The site on this helix-hairpin-helix domain-containing protein from Congzhengia poses a mixed chemical problem: exposed methionine, leucine and valine side chains lie among glutamates, a lysine and open loop backbone. A binder has to cover the greasy patch while accommodating its polar neighbors.

Target sequence: MQNVNRSVIMQPENDVTFDQPQPEAVQSAVPQVININTATKEELMLLSGIGADKAEKIIEYREKEPFKKPKDITKVKGIGEKTYEALADKICVE

Starting antibody Fv: VH: QVQLQQSGAEVKKPGSSVKVSCKASGGNFRNNDISWVRQAPGQGLEWMGGIAPYDGTANYAQKFQGRVTITADESTSTAYMELSSLRSEDTAVYYCAQSQQYIVVFEYWGKGTLVTVSS VL: SYVLTQPPSASGTPGQRVAISCSGSNSNDGLYPLHWYQQLPGAAPKLLIYSASNRASGVPDRFSGSNSGTSASLAISRLQSEDEADYYCAAYDQSSKRWVFGGGTKVTVL

Co-folded model of the target and the binder:
């Protein structure tokens, strides 16, 4: 049974990086967590409460100084504690 | 993985109401939002409204404000859409669609419920 | 409120590239977040492209999305017969907390 060819290649994190873009095992087509240091404007706007203006402000802030922890998003004008609390488990910095 | 199971097809008379259900499985119901999108025969997709089960907040498209009520029952992991004062123009397939709480994209869709309004 | 405008139809022969536009009306907030959904005949819609350019899991790489100025575009390269479907753009208006779908584009493979 040779269907395992893909399985063997994809099982280990041992250099088979295509293992990451994995077939039907993925539970969601959309990221569970958004990296606020690397996400595009369009990806940031996936976050409820983050419109075009706030997404641009996030990018402007991180271009000056990368976010060191998720809560640092509150340093961006227009993003406060209530917004952070809603998004806390949906954002990351790494 | 998430599955959305919708109630069966219905035939209704003008002036009556219909209530369509959408049962979610495979995820945490409370942490996922459910929207309702309809499609009349030969027509495009039309968003009707949605609900966040976490706090029960519902939002409606302006066109349907006053005629549609969207609710969620956490104990059965089921969302409901009730459309009142039905007219022939309400003949459509009604889809439920799911997004993660605070992530604004429809990731999963039900198979649709045909509602036919005729005398 | 937003209106998203798509051409009603597009066509191509197998192997060609087809592109579909999506543009917003009167809105100064743009088309974000904008997504593309595919609806095969007789089927429910499915997510194809999210946030303008990101393919959903399992979507072939011949589907691509882009955003250029005031419009978004879905492109299908190496067109195949199974790509014959209706395609919808959709955007979320953060201020009103409402969704808008485009009118849809029927892609025909000749």
């Amino acid at each position: 049974m040779q269907n395992v060819n893909r399985s063997v290649i994809m099982q280990p994190e041992n250099d088979v990086t295509f293992d990451q873009p994995q077939p039907e095992a993925v539970q969601s087509a959309v990221p569970q967590v958004i990296n606020i240091n690397t996400a595009t404007k369009e990806e940031l706007m996936l976050l409820s409460g983050i419109g075009a203006d706030k997404a641009e402000k996030i990018i402007e802030y991180r271009e000056k100084e990368p976010f060191k922890k998720p809560k640092d998003i509150t340093k961006v004008k227009g993003i406060g504690e209530k917004t952070y609390e809603a998004l806390a488990d949906k954002i990351c910095v790494e | 993985q998430v599955q959305l199971q919708q109630s069966g097809a219905e035939v209704k008379k003008p002036g009556s109401s219909v209530k369509v259900s959408c049962k979610a499985s495979g995820g945490n119901f409370r942490n996922n939002d459910i929207s309702w999108v309809r499609q009349a025969p030969g027509q495009g997709l039309e968003w009707m409204g949605g609900i966040a089960p976490y706090d029960g907040t519902a939002n409606y498209a302006q066109k349907f404000q006053g005629r549609v009520t969207i609710t969620a029952d956490e104990s059965t992991s089921t969302a409901y859409m009730e459309l009142s004062s039905l007219r022939s123009e309400d003949t459509a397939v009604y889809y439920c669609a799911q997004s993660q709480q605070y992530i604004v994209v429809f990731e999963y869709w039900g198979k649709g419920t045909l509602v036919t309004v005729s005398s | 409120s937003y209106v998203l405008t798509q051409p009603p139809s597009a066509s191509g022969t197998p192997g060609q590239r087809v592109a579909i536009s999506c543009s917003g009306s009167n809105s100064n907030d743009g088309l974000y977040p904008l997504h593309w959904y595919q609806q095969l005949p007789g089927a429910a819609p499915k997510l194809l492209i999210y946030s303008a350019s990101n393919r959903a899991s399992g979507v072939p790489d011949r589907f691509s999305g882009s955003n250029s100025g005031t419009s978004a575009s879905l492109a299908i390269s190496r067109l195949q017969s199974e790509d014959e479907a209706d395609y919808y753009c959709a955007a979320y208006d953060q201020s009103s907390k409402r969704w808008v779908f485009g009118g849809g584009t029927k892609v025909t493979v000749l």

Numbering is sequential along each chain, without an antibody scheme. All structures and binding outcomes here are computational estimates; none has been measured.

The first mutant changes Y to F at heavy-chain position 102, plus light-chain L to I at 34, N to R at 54 and Q to D at 94. Y102, in CDR-H3, lies against target S48 and A86. L34 has no steady partner, N54 hydrogen-bonds to target E43, and Q94 bonds to target backbone at M45, L47, G49 and I50. Bottom line on this set: poorer predicted binding. No reliable pose emerges, so the cause stays open.

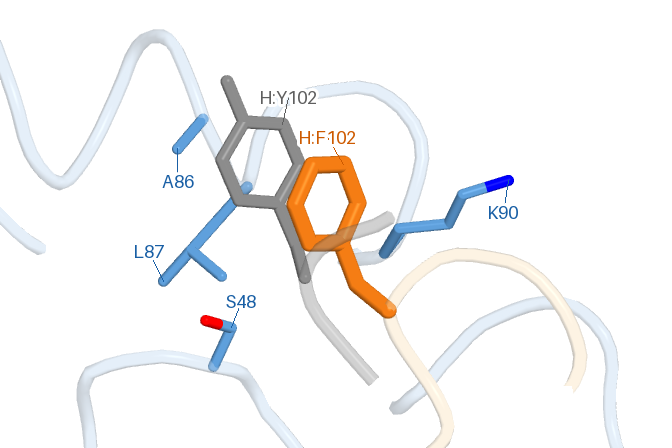
Heavy-chain Y to F at position 102, old side chain gray and new orange, with target S48, A86, L87 and K90 in blue. These views use one predicted model apiece and draw its polar contacts as dashes; the description keeps to bonds found in a majority of the models.

Next come Y to I at heavy-chain position 102, and light-chain H to Y at 35 and S to K at 57. Y102 pairs backbones with target S48, H35 grazes target L46, and S57 rests on target A29. The modeling suggests that this trio, versus the incumbent, greatly loosens binding. Without a dependable complex, I cannot apportion blame.

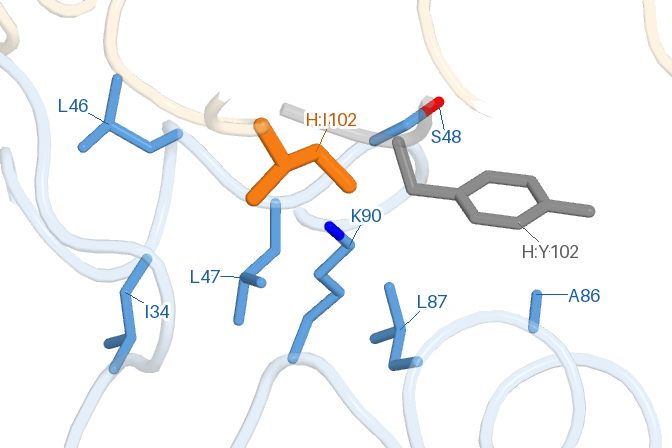
Heavy-chain Y to I at position 102, overlaid on the earlier pose near target S48, A86 and K90.

Another mutant combines heavy-chain P to G at position 53 and Q to K at 101 with light-chain N to R at 54 and S to L at 96. Q101 brushes target K90 and N54 bonds to target E43; the others lack steady contacts. Here's my read on the prediction: probably a gain in affinity. R54, in CDR-L2, now forms a salt bridge with E43. That charge pairing is a plausible cause, though not isolated, and all four replacements carry forward.

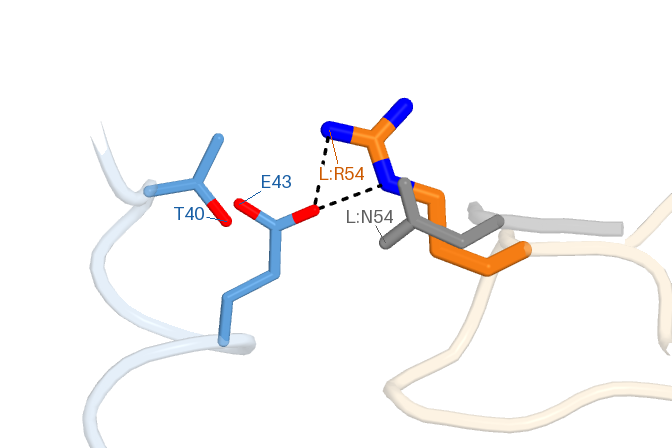
Light-chain N to R at position 54, with target T40 and E43.

V to L at heavy-chain position 105 lengthens a side chain touching target V30 and L46. After this replacement, predicted affinity holds. The pose shifts and leucine keeps only V30, so the added carbon appears to buy nothing. Valine stays.

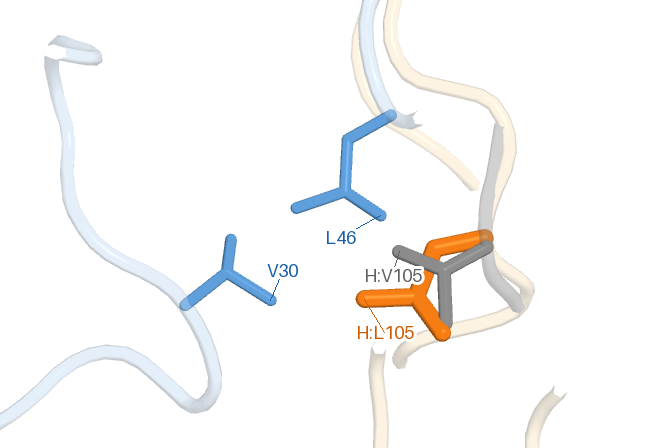
Heavy-chain V to L at position 105, superposed in the new pose with target V30 and L46.

K to P at heavy-chain position 101 alters a CDR-H3 residue that only skims target K90. Think of it as a large predicted downgrade to binding. The antibody can no longer be placed reliably. Proline restricts the backbone and removes its amide hydrogen, which may distort the loop.

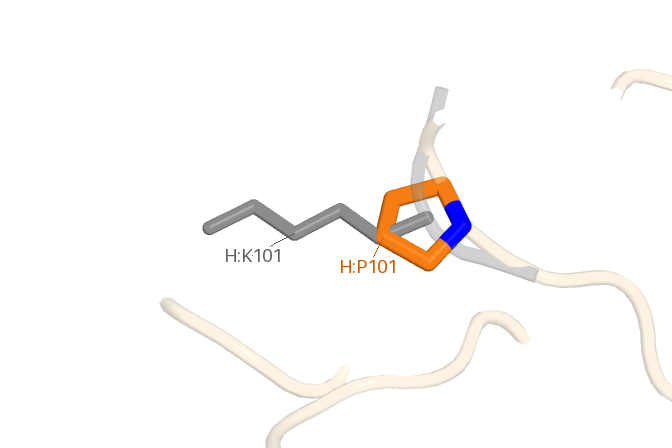
Heavy-chain K to P at position 101, overlaid on the earlier pose.

Q to T at heavy-chain position 100 replaces a glutamine that lies against target Q32 and hydrogen-bonds to K90 and the P31 backbone. This mutant's modeled grip is looser than before. The pose moves and threonine finds no steady partner, probably because it is too short to span those polar groups.

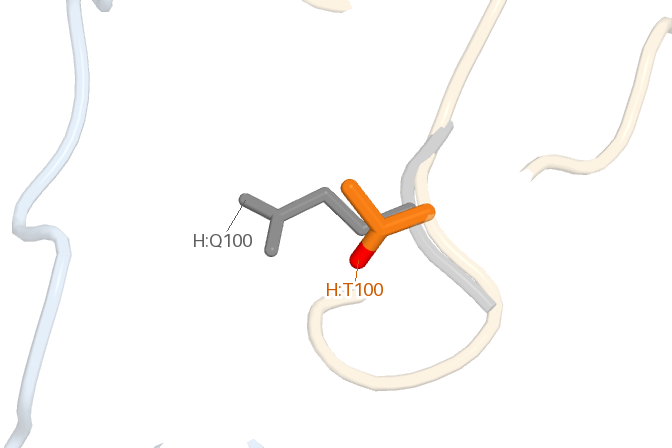
Heavy-chain Q to T at position 100, superposed in the new pose.

The light chain now takes P to G at position 33, L to F at 34 and R to S at 54. On the target, P33 covers M45 and L46, L34 grazes E42, and R54 pairs with E43. Bottom line: much poorer predicted binding, with no trustworthy pose. Losing proline's rigid ring and arginine's charge could both matter, as could phenylalanine's bulk.

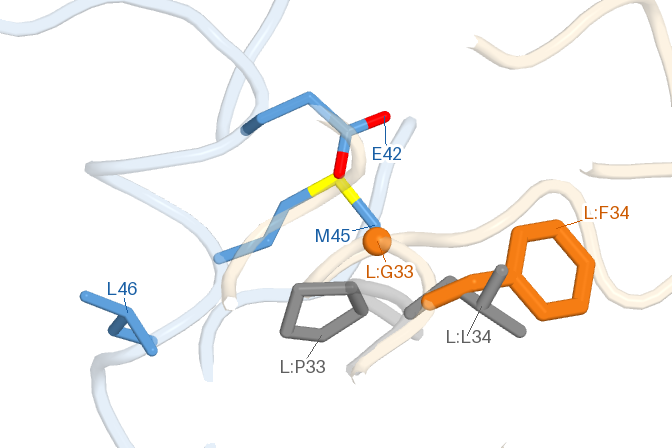
Light-chain P to G at position 33 and L to F at 34, overlaid on the earlier pose with target E42, M45 and L46.

Heavy-chain Q to T at position 100 returns with Y to S at 102 and light-chain Q to E at 94. Q100 engages target P31, Q32 and K90, Y102 meets S48 and A86, and Q94 meets S48 and G49. The modeled complex suggests that this combination loosens binding. In a shifted pose, S102 keeps the S48 backbone bond and adds a bond to A86, while E94 still reaches G49. T100 scarcely reaches K90 and, having hurt alone, is my main suspect.

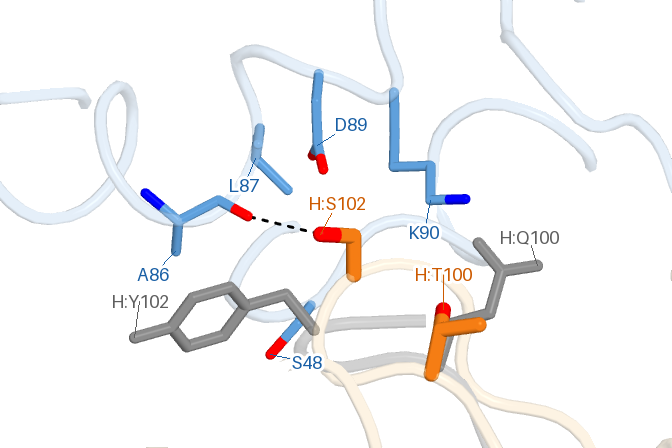
Heavy-chain Y to S at position 102 and Q to T at 100, superposed in the new pose near target S48, A86 and K90.

Y to G at heavy-chain position 102 removes the ring lying against target S48 and A86. My read on the model: probably a large gain in affinity. The S48 backbone bond survives, and the antibody resettles so that light-chain D29 reaches target A52 and Q94 lies against I50. Glycine may allow a closer fit or a backbone shape that side chains hinder. This becomes the incumbent.

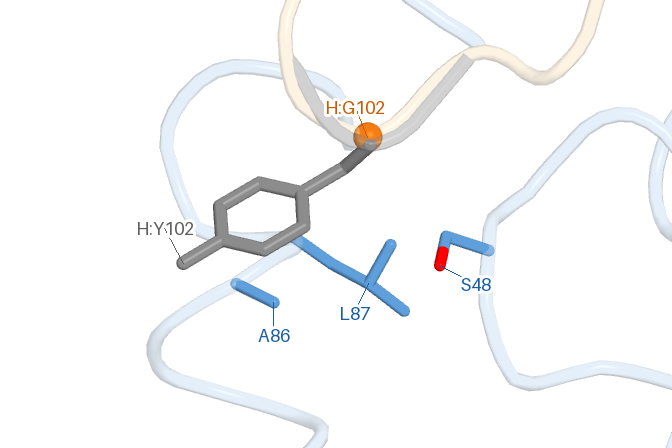
Heavy-chain Y to G at position 102, superposed in the new pose with target S48, A86 and L87.

Y to Q at light-chain position 32 replaces a CDR-L1 ring resting on target E42 and M45. As a result, predicted affinity increases. Glutamine keeps M45, and the pose adjusts to bring light-chain L34 onto E42 and M45, and S51 onto E43. A slimmer side chain may let its neighbors approach the helix. The replacement is kept.

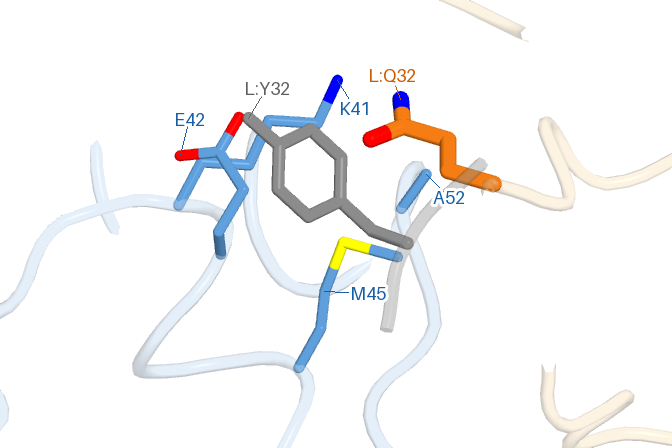
Light-chain Y to Q at position 32, superposed in the new pose with target K41, E42, M45 and A52.

The next mutant has heavy-chain G to I at position 26, N to R at 28 and I to Q at 103, plus light-chain D to H at 29. G26 and N28 lack steady partners, I103 touches target L46 and K90, and D29 sits near the like-charged target D53. Think of this set as a major downgrade to computed binding. I26 gains target V26, Q103 keeps its contacts and bonds to the P31 backbone, and H29 grazes A52 and D53. However, light-chain L34 and S51 lose packing against the helix. Placing an amide against L46 may also cost, though nothing isolates it.

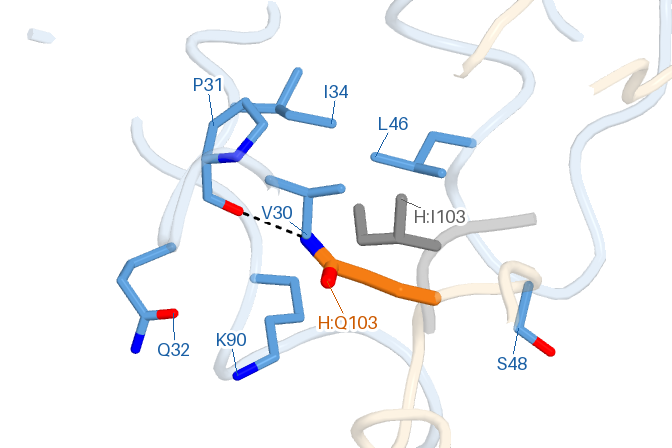
Heavy-chain I to Q at position 103, with target residues including P31, L46 and K90.

Heavy-chain N to T at position 28, F to Y at 29 and Q to R at 100 arrive with light-chain G to D at 30. Q100 bonds to target K90, G30 skims target M45 and A52, and the others have no steady contact. The predicted grip is looser than before. R100 bonds to the P31 and Q32 backbone but lies against K90, and heavy-chain V104 loses its packing on target L46 as the pose moves. Repulsion between arginine and lysine is one possible contributor.

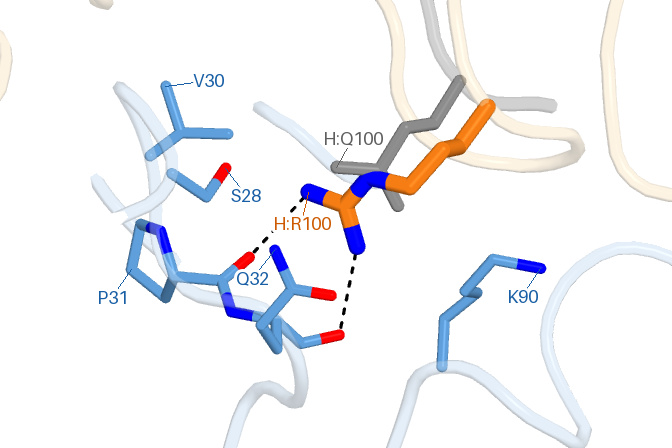
Heavy-chain Q to R at position 100, with target residues including P31, Q32 and K90.

F to I at heavy-chain position 106 accompanies light-chain L to I at 34 and Q to D at 94. F106 has no steady partner, L34 touches target E42 and M45, and Q94 bonds to the target backbone around G49. Bottom line: predicted binding is essentially unaffected, and the incumbent stays. I34 loses contact and D94 bonds only to S48. Gains in the shifted pose, including light-chain P33 on target M45, may compensate.

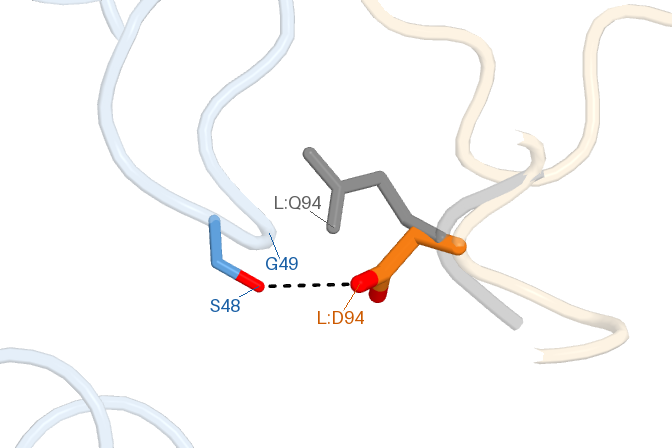
Light-chain Q to D at position 94, superposed in the new pose with target S48 and G49.

L to D at light-chain position 31 adds charge where leucine has no steady target contact. The modeled complex suggests that this, versus the incumbent, loosens binding. D31 only brushes target M45 and A52, while light-chain L34 leaves the helix and heavy-chain Q100 loses its bond to target K90. The carboxylate may be poorly placed with light-chain D29 and target D53 already nearby.

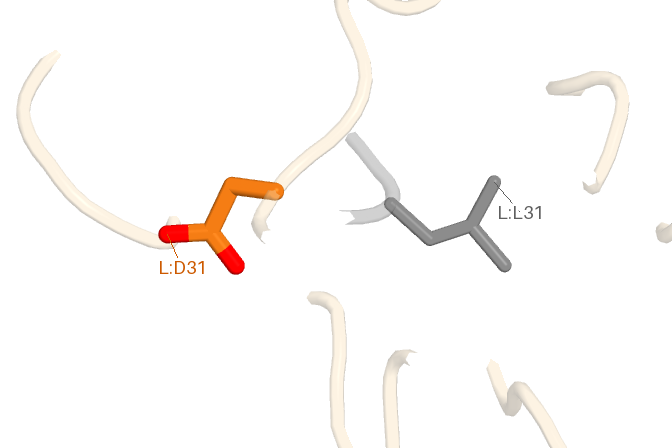
Light-chain L to D at position 31, superposed in the new pose.

L to Y at light-chain position 34 enlarges a residue touching target E42 and M45. Here's my read on the computation: probably a large loss in affinity. Tyrosine makes no steady contact, and light-chain S51 and A52 lose packing on the target glutamates. The ring may be too bulky to fit without displacing the antibody.

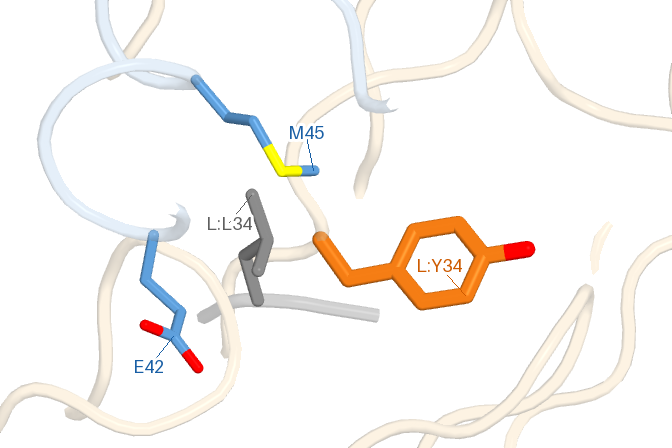
Light-chain L to Y at position 34, with target E42 and M45.

Y to L at heavy-chain position 108 changes a residue that lightly meets target V26, Q27 and S28. Expected affinity holds. Leucine has no steady partner and heavy-chain E107 loses its bond to target A29, suggesting that this edge contributes little. Tyrosine stays.

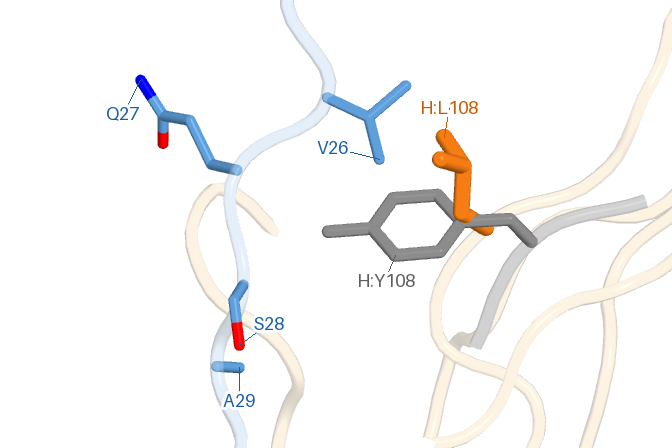
Heavy-chain Y to L at position 108, with target V26, Q27, S28 and A29.

F to I at heavy-chain position 106 now joins light-chain D to I at 29 and L to D at 31. F106 and L31 lack steady contacts, while D29 lies near target D53. Think of this trio as a predicted upgrade to binding; it becomes the incumbent. In the new pose, D31 hydrogen-bonds to the target A52 backbone, and heavy-chain K101 to that of E85 and A86. Neither isoleucine steadily touches the target. Since D31 hurt alone, context matters: removing D29 may relieve repulsion and make room for the new charge, although I106 could contribute.

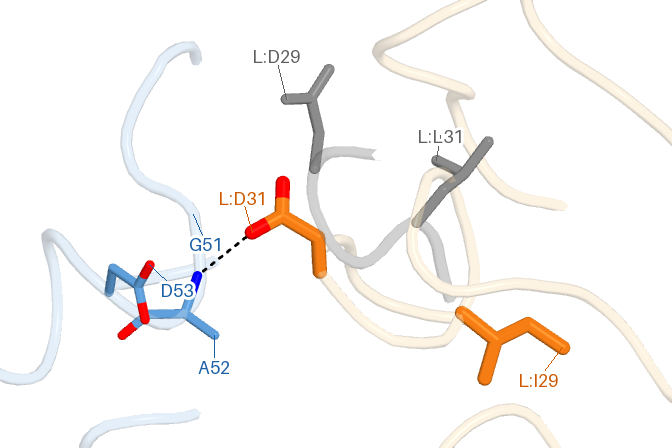
Light-chain L to D at position 31 and D to I at 29, superposed in the new pose with target G51, A52 and D53.

A light-chain mutant changes P to H at position 33, Y to D at 50 and R to I at 54. P33 covers target M45 and L46, framework Y50 spreads over A29, V30, P31 and L46, and R54 pairs with E43. Its predicted grip is far looser than before, and no credible pose results. Stripping hydrophobic cover while making the binder more negative beside an acidic helix is a likely explanation.

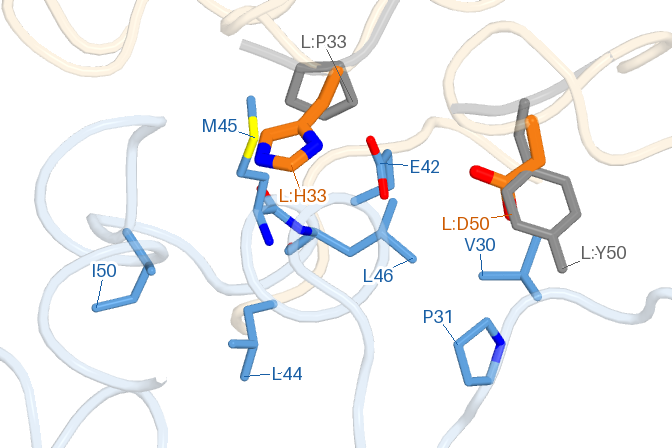
Light-chain Y to D at position 50 and P to H at 33, overlaid on the earlier pose near target V30, P31, M45 and L46.

The best design, predicted to bind far better than the start, carries heavy-chain G53, K101, G102 and I106 with light-chain I29, D31, Q32, R54 and L96.

Final sequence: VH: QVQLQQSGAEVKKPGSSVKVSCKASGGNFRNNDISWVRQAPGQGLEWMGGIAGYDGTANYAQKFQGRVTITADESTSTAYMELSSLRSEDTAVYYCAQSQKGIVVIEYWGKGTLVTVSS VL: SYVLTQPPSASGTPGQRVAISCSGSNSNIGDQPLHWYQQLPGAAPKLLIYSASRRASGVPDRFSGSNSGTSASLAISRLQSEDEADYYCAAYDQSLKRWVFGGGTKVTVL

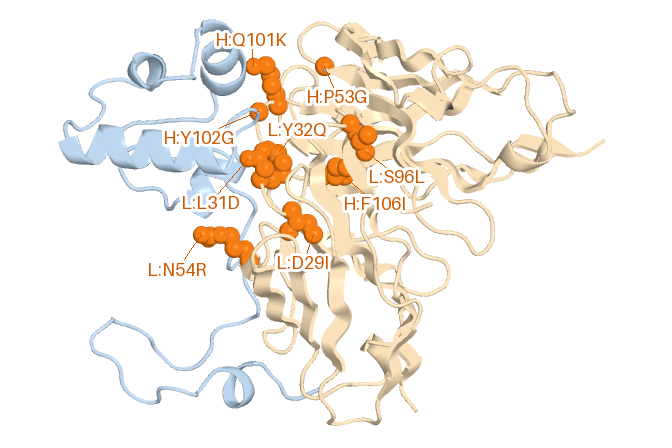
The final complex, target pale blue and binder pale orange, with side chains that differ from the start as orange spheres.

The predictions favor a binder that follows this target's exposed backbone and covers its hydrophobic patch. In the heavy chain, G102 and V104 pair backbones with target S48 and L46, and glycine is the best residue tried at 102. Position 100 favors a long, neutral amide reaching target P31 and K90. K101 donates hydrogen bonds to target E85 and A86 backbone, while aliphatic I103 and V105 lie against K90 and V30.

In the light chain, the models favor compact P33 and aromatic Y50 over the target's V30, M45 and L46, a positive residue at 54 facing E43, and glutamine over tyrosine at 32. Aspartate at 31 is favored only in the combination that also removes D29. They argue against proline at heavy-chain 101, a shorter side chain at heavy-chain 100, an aromatic ring at light-chain 34 and, more tentatively, clustered acids near target D53.